Mutating a nanobody against a bacterial PTS EIIA protein

The target is a bacterial PTS EIIA type-4 domain-containing protein. The site considered here spans two helices and a neighbouring strand, where aromatic side chains lie among polar and charged ones.

Target sequence: MVSGLVICHGNLAFEFVNAVKGILGHAEALYPFTNENLSPETLYQHLLEFIRSHQMEDIIVMADLRGGSCWAVGKMLSREFPRIKVISGVNLPMLVSFLTKRDSVKIEELPAVLEQDSLRGIVLD

The binder is a 115-residue nanobody (VHH), which starts as: QLQLVESGGGLVQAGGSMRLSCAASRNATIWYVGWHRQAPGKQRELVAKIYYEDTFLADSVKGRFTISRDNTKNTVYLQMNSLKVEDTAVYYCAATAAGWEPEYWGQGTQVTVSS

This is the structural model for those sequences.
């Protein structure tokens, strides 16, 4: 099973996971994290210990802001562990796509599917 | 600043149950919140912790204790069932944003299990 790590500023990741859980009724193997009051090094170590304690293998990191510390920590993880993929600009369509498609799409293709589905949610009406 | 206040401790007979509460002064969802205990003459040890909905229980209490959270009350609970005399200790609520070292501690509550 592919695990999701949502890494955002403040409480945002926790509210994202709460919201998608409310929409789909579940959020198995989807975990929120914050950079609040943490150095990038401390957040990185926290994530390493969490990953190891849950024996995670295939991981999608979904960060809020590309170029920010949440994204940077995700990139640090992906350099150490090739089975970790990073995507930024997390939104509810991305999280819905993750939870509904992670078991039917190969890990190599999943990041592209998430990117496409997140963009479909951005429509001028 | 996070403040933690424990309640619910006291005297109980072996085989009994007790519920400890840890009230946080603000929303503690982004923190690991957990329970540590210190028996007389022993080092303080982690008993249980919760992060968001993810829980950990020490091997010595698995199957007997559970940890849970009520986010509407900013409160973490330790339900202790099938209590043993060796569970006698001061129980401390503690919190950390990351890592294994707690940053905030409550004052502790005594749990005494009599045979």
């Amino acid at each position: 099973m592919v695990s999701g790590l949502v890494i955002c500023h403040g409480n945002l990741a926790f509210e994202f996971v709460n919201a998608v859980k409310g929409i789909l009724g579940h959020a198995e193997a989807l975990y929120p994290f914050t950079n609040e009051n943490l150095s990038p090094e401390t957040l990185y170590q926290h994530l390493l210990e969490f990953i190891r304690s849950h024996q995670m293998e295939d991981i999608i990191v979904m960060a809020d802001l590309r170029g920010g510390s949440c994204w940077a920590v995700g990139k640090m993880l992906s350099r150490e562990f090739p089975r970790i993929k990073v995507i930024s600009g997390v939104n509810l369509p991305m999280l819905v796509s993750f939870l509904t498609k992670r078991d039917s799409v190969k890990i190599e293709e999943l990041p592209a599917v998430l990117e496409q589905d997140s963009l479909r949610g951005i429509v001028l009406d | 600043q996070l403040q933690l206040v424990e309640s619910g401790g006291g005297l109980v007979q072996a085989g009994g149950s007790m519920r400890l509460s840890c009230a946080a002064s603000r929303n503690a969802t982004i923190w690991y919140v957990g329970w540590h205990r210190q028996a007389p003459g022993k080092q303080r040890e982690l008993v249980a912790k919760i992060y968001y909905e993810d829980t950990f229980l020490a091997d010595s209490v698995k199957g007997r204790f559970t940890i849970s959270r009520d986010n509407t009350k900013n409160t973490v609970y330790l339900q202790m069932n099938s209590l043993k005399v060796e569970d006698t200790a001061v129980y401390y609520c503690a919190a950390t944003a990351a890592g294994w070292e707690p940053e905030y501690w409550g004052q502790g509550t005594q749990v005494t299990v009599s045979s």

Numbering runs sequentially along each chain rather than following an antibody scheme, and CDR1, CDR2 and CDR3 are the nanobody's three variable loops. All structures and binding outcomes here are computed, not measured. Each round mutates the reference, meaning the best design so far, which at first is the starting nanobody.

1. Binder I30 in CDR1 rests on target F14 and T34, while A98 and W100 in CDR3 lie against target H46 and E49, respectively. Is the I30R/A98P/W100G variant predicted to bind more strongly? No, it appears comparable, and the reference stays. R30 keeps the F14 contact, hydrogen-bonds to target N11 and forms a salt bridge with target E36. P98 meets target F33 and F50, while G100 only grazes H46. The pose shifts, moving binder Y32 from H46 to target F50 and H54. Gains and losses may cancel.

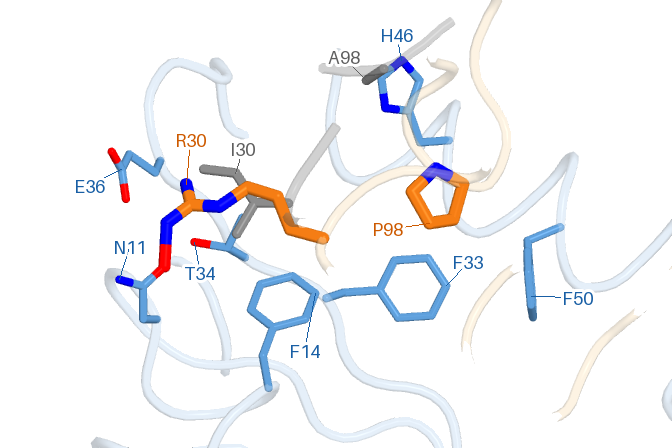
I30R and A98P near target N11, F14, F33, E36, H46 and F50, with old side chains gray, new ones orange and target residues blue. The close-ups each come from a single predicted structure, whose polar contacts are dashed; a bond that most other predictions lack is treated as absent in the text.

2. In CDR1, I30 touches target F14 and T34, and Y32 lies against target H46 and hydrogen-bonds to it. Does I30R/Y32E improve recognition of the target? No, predicted recognition worsens. The variant cannot be placed reliably, so its contacts are unknown. In this background, glutamate may fail to replace what the tyrosine ring supplies at H46.

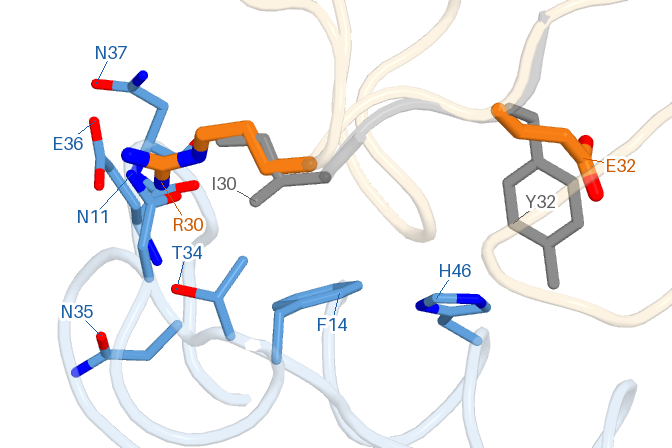
I30R/Y32E laid onto the earlier pose, near target N11, F14, T34, E36 and H46.

3. E53 in CDR2 forms a salt bridge with target K21, while E101 in CDR3 has no steady partner on the target. Would you expect E53D/E101P to push affinity up or down? Down, according to the prediction. No dependable pose emerges. The shorter aspartate might reach K21 less easily here, or proline might distort CDR3, but the two effects cannot be separated.

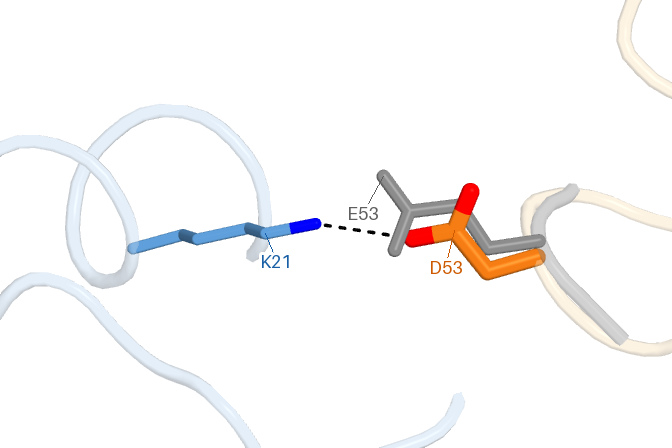
E53D beside target K21.

4. D54 in CDR2 touches target F50 and H54, hydrogen-bonding to the latter, and binder W100 leans on target E49. What does D54A/W100G do to complex formation? Complex formation is predicted to be disfavoured. The new arrangement is uncertain. Both mutations shrink side chains, so a hydrogen bond and some buried surface may be lost without compensation.

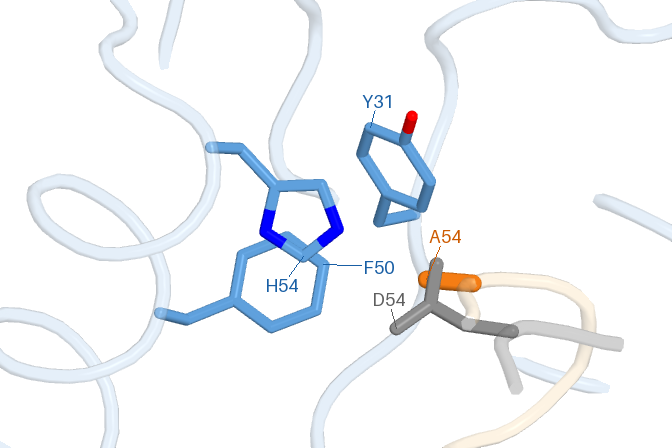
D54A with target Y31, F50 and H54.

5. Binder E53 pairs with target K21, and its neighbour D54 contacts target F50 and H54. How would you characterise the outcome of E53D/D54A? Impaired binding is predicted, with no trustworthy placement of the nanobody. Shortening one acid and removing the next may weaken the polar contacts that hold CDR2 in the starting pose.

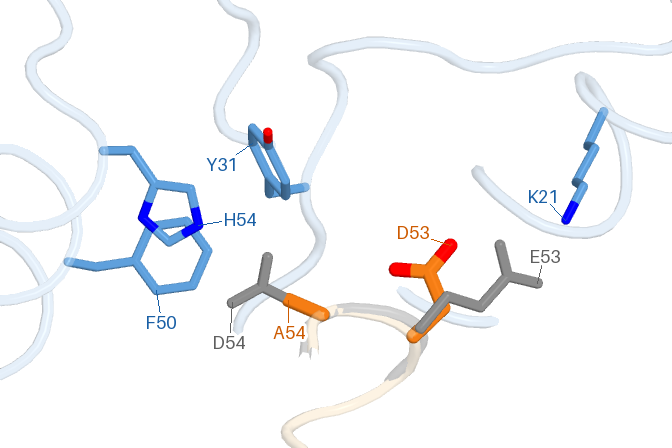
E53D/D54A overlaid on the earlier pose, with target K21, Y31, F50 and H54.

6. Binder Y32 engages target H46. Y52 in CDR2 covers target F14, V17, N18 and P32 and hydrogen-bonds to N18. What is the predicted binding consequence of Y32V/Y52V? Decline. The modelled complex is too uncertain to read, but valine has neither tyrosine's reach nor its hydroxyl and probably leaves both patches poorly covered.

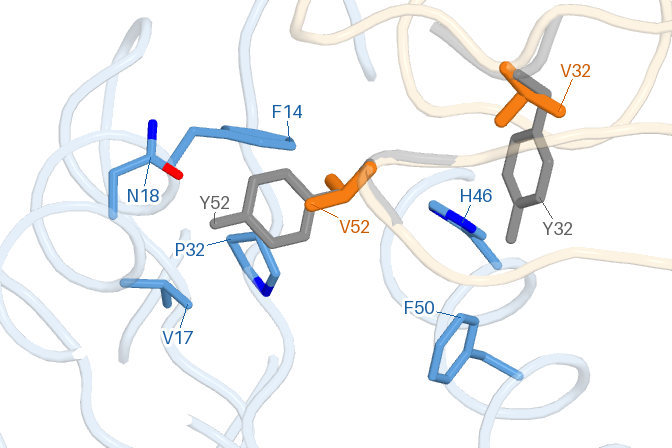
Y32V/Y52V set onto the earlier pose, with target F14, V17, N18, P32 and H46.

7. In CDR3, A98 sits against target H46 and W100 against target E49. Is the A98I/W100R variant predicted to bind more strongly? No, it appears to bind more weakly. Arginine could in principle pair with E49, but there is no reliable pose to support that. The branched isoleucine may be hard to fit where alanine sits.

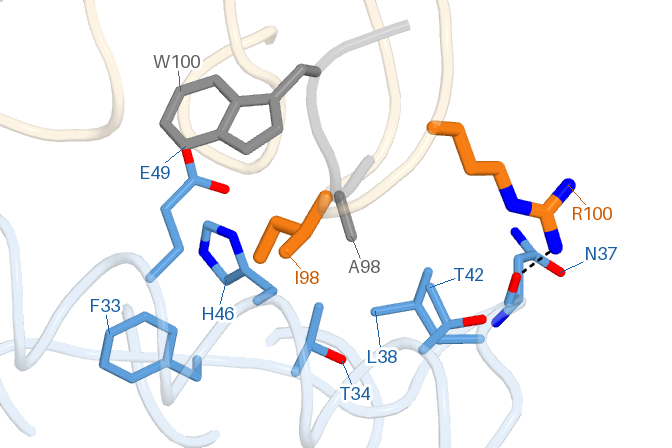
A98I/W100R among target F33, L38, T42, H46 and E49.

8. Binder Y52 spans target F14, V17, N18 and P32, while binder A98 touches target H46. Does Y52V/A98T confer better recognition? No, computed recognition worsens, and the binding geometry is unresolved. A second setback involving Y52V suggests that the ring matters, although each comes with another mutation.

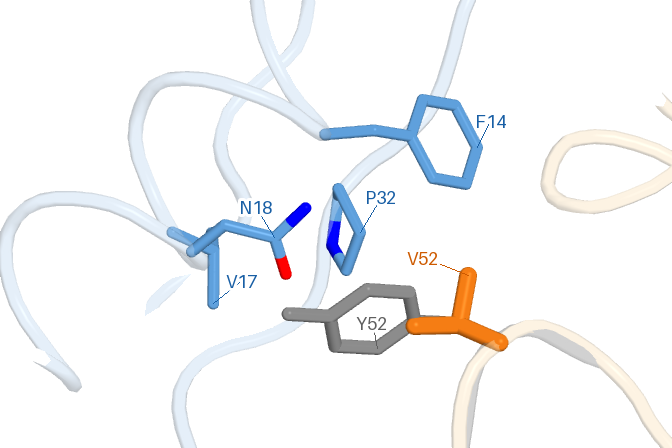
Y52V superposed on the earlier pose, beside target F14, V17, N18 and P32.

9. CDR1 meets target F14 and T34 through I30, and target H46 through Y32. Which way do you think I30H/Y32I moves affinity? Predicted affinity goes down. New contacts cannot be assigned. An isoleucine side chain cannot keep the hydrogen bond to H46, and the histidine at binder position 30 may fit F14 less well than an aliphatic chain does.

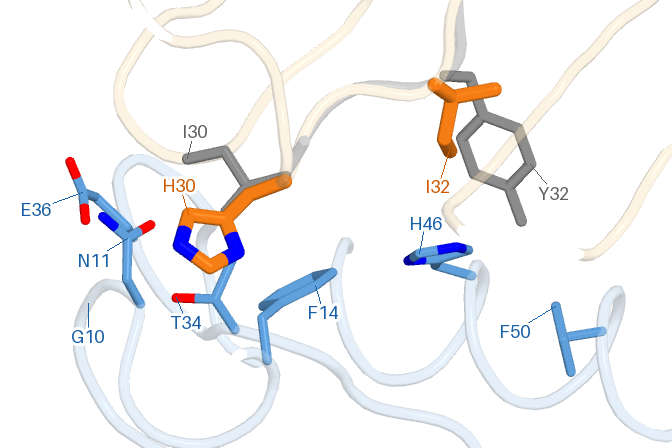
I30H/Y32I laid onto the earlier pose, near target N11, F14, T34, H46 and F50.

10. Y51 in CDR2 nestles against target F14, F33 and H46 and hydrogen-bonds to the backbone of target P32. Binder I30 touches target F14 and T34. How does I30H/Y51F affect complex formation? It is predicted to be disfavoured, with no convincing docked arrangement. Phenylalanine keeps the ring but lacks the hydroxyl, so losing the backbone bond is a plausible cause, though I30H may contribute.

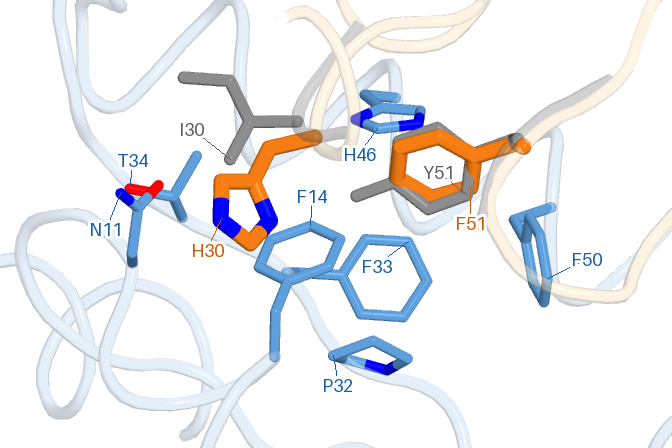
I30H/Y51F overlaid on the earlier pose, with target F14, P32, F33, T34 and H46.

11. The reference is still the starting design, in which F56 of CDR2 makes no steady target contact and W100 of CDR3 rests on target E49. How would you characterise the outcome of F56A/W100G? Improved binding is predicted, and this variant becomes the reference. Neither A56 nor G100 touches the target consistently, so the contacts do not explain the gain.

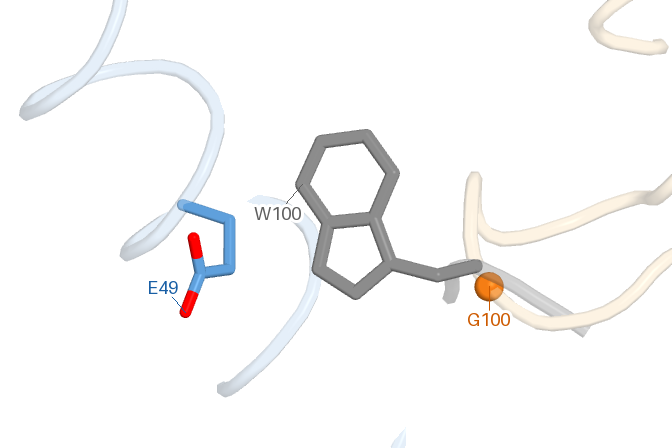
W100G beside target E49.

12. In this reference, binder I30 contacts target F14 and T34, binder D54 hydrogen-bonds to target H54, and binder A98 just brushes target L38, T42 and H46. Which word describes the predicted effect of I30V/D54E/A98E on binding? Decline, and a large one, so the mutations are dropped. No pose is well supported. A charge at position 98 may be costly to bury, while the other two mutations alter side-chain length at existing contacts.

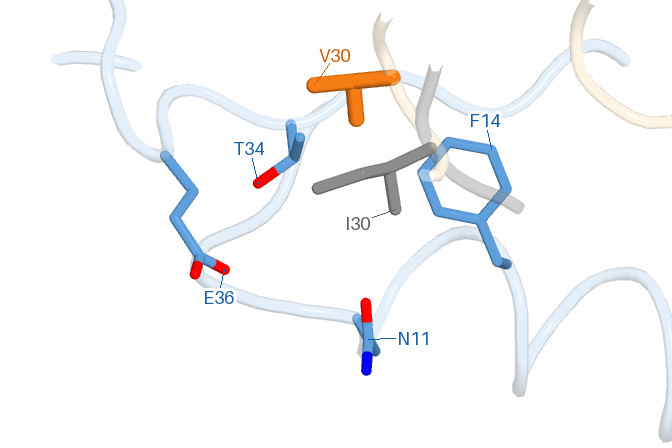
I30V with target N11, F14, T34 and E36.

13. Binder I30 still lies on target F14 and T34, and binder E53 pairs with target K21. Is the I30R/E53D variant predicted to bind more strongly? Yes, it appears to, and both mutations join the reference. R30 lies against target F14 and E36, forms a salt bridge with E36 and hydrogen-bonds to target N11. D53 keeps the K21 salt bridge, while binder T29 loses touch with F14. Arginine may suit this spot because its long stem can cover a ring while its tip reaches polar partners, though its effect is not isolated.

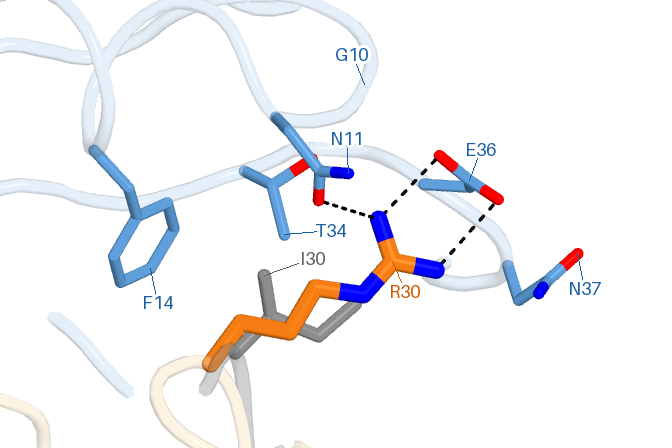
I30R among target N11, F14, T34 and E36.

14. Binder Y32 and A98 both touch target H46, with Y32 also hydrogen-bonding to it. Binder D54 contacts target F50 and hydrogen-bonds to target H54. Does Y32E/D54A/A98P improve recognition? Yes, predicted recognition improves greatly, making this the reference. The pose shifts: E32 lies against F50 and hydrogen-bonds to H54, A54 fits against target Y31 and H54, and P98 rests on target F33 and F50. Binder K49 gains a salt bridge to target E49, a hydrogen bond to target S53 and contact with H54. Meanwhile, binder R30 leaves target E36, and binder Y51 leaves target F14. Y32E and D54A both appear in earlier setbacks, so their value probably depends on context, perhaps because E32 takes over the H54 bond that D54 gives up.

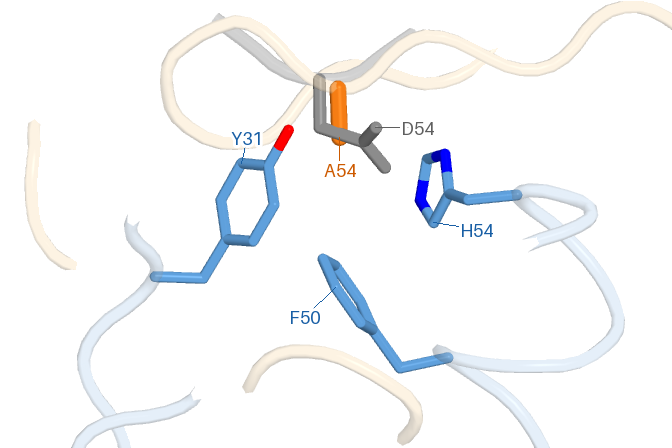
D54A with the old binder laid onto the new pose, beside target Y31, F50 and H54.

15. Binder E32 now engages target F50 and H54, binder A56 skims target S53 and H54, and binder P98 sits on target F33 and F50. Does E32Y/A56N/P98A push affinity up or down? Predicted affinity goes sharply down, and the reference holds. Y32 touches F50 without bonding to H54, N56 remains peripheral, and A98 trades the two rings for a backbone hydrogen bond to target H46. Binder A54 gains contact with F50, but binder K49 loses S53 and H54, and binder Y51 loses target Y31. Reduced packing on the phenylalanines and a weaker network around H54 are likely causes.

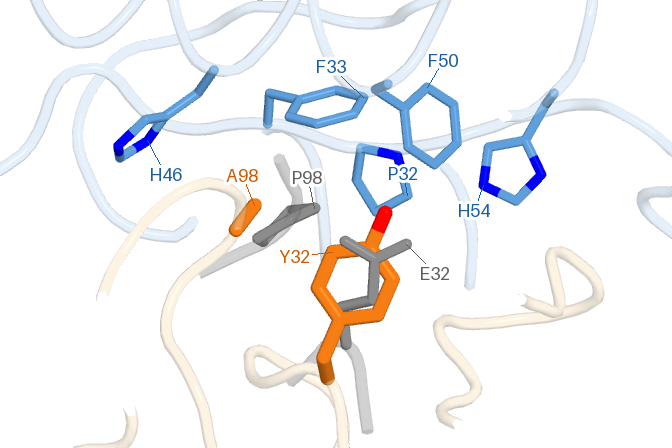
E32Y and P98A with target P32, F33, H46, F50 and H54.

16. Binder D53 now hydrogen-bonds to target Y31 and the backbone of target A29, while binder A54 fits against target Y31 and H54. What do you predict for complex formation with D53L/A54Q? It is computed to be strongly disfavoured, so neither mutation is kept. L53 touches target E28 but makes neither hydrogen bond. Q54 bonds to Y31 and the H54 backbone and reaches target F50, yet binder K49 loses its salt bridge with target E49. The lost polar interactions seem to outweigh glutamine's new contacts.

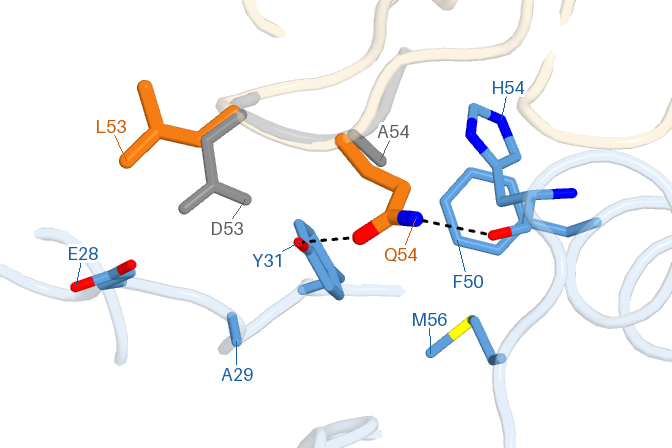
D53L/A54Q among target E28, A29, Y31, F50 and H54.

17. Binder Y51 and Y52 both lie on target Y31 and P32, and Y51 also touches target F50 and hydrogen-bonds to the P32 backbone. How would you characterise the outcome of Y51L/Y52V? Severely impaired binding is predicted, and the reference is unchanged. The variant has no credible pose. Smaller aliphatic side chains probably cannot cover the strand as the rings do, and neither offers a hydrogen bond.

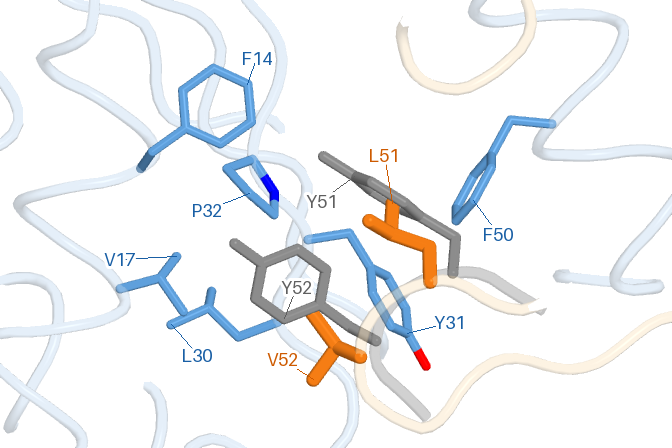
Y51L/Y52V with target F14, V17, L30, Y31, P32 and F50.

The best design overall comes from round 14. It carries I30R/Y32E/E53D/D54A/F56A/A98P/W100G, has a confidently modelled interface and is predicted to bind far better than the starting nanobody.

Its sequence is: QLQLVESGGGLVQAGGSMRLSCAASRNATRWEVGWHRQAPGKQRELVAKIYYDATALADSVKGRFTISRDNTKNTVYLQMNSLKVEDTAVYYCAATAPGGEPEYWGQGTQVTVSS

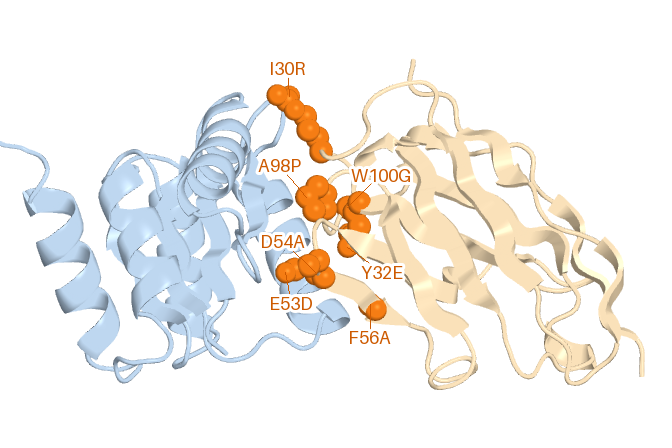
The whole final complex, with the target pale blue, the binder pale orange and the side chains that differ from the start as orange spheres.

For this target, the predictions favour an aromatic centre in CDR2. Tyrosines at binder positions 51 and 52 cover target Y31 and P32, with Y51 also bonding to the strand's backbone. Beside them, the favoured pairing is a short hydrogen-bonding acid at 53, facing target A29 and Y31, and a small alanine at 54, against target Y31 and H54.

Around that centre, the predictions favour proline at binder position 98 on target F33 and F50, together with glutamate at 32 bonding to target H54. Binder K49 supplies a positive charge for target E49 and also reaches target S53, while the backbone of binder T55 bonds to H54. Arginine at binder position 30 serves target N11 and F14. Positions 56 and 100 need no large ring, and alanine and glycine there are favoured as a pair.

The predictions argue against combinations that replace the CDR2 tyrosines, put leucine at 53 with a longer side chain at 54, or bring isoleucine, threonine or glutamate to 98. Y32E and D54A are best kept together with A98P, since each fares poorly in the other combinations tried. Every round changes several residues, so these preferences apply to sets of side chains in a particular pose.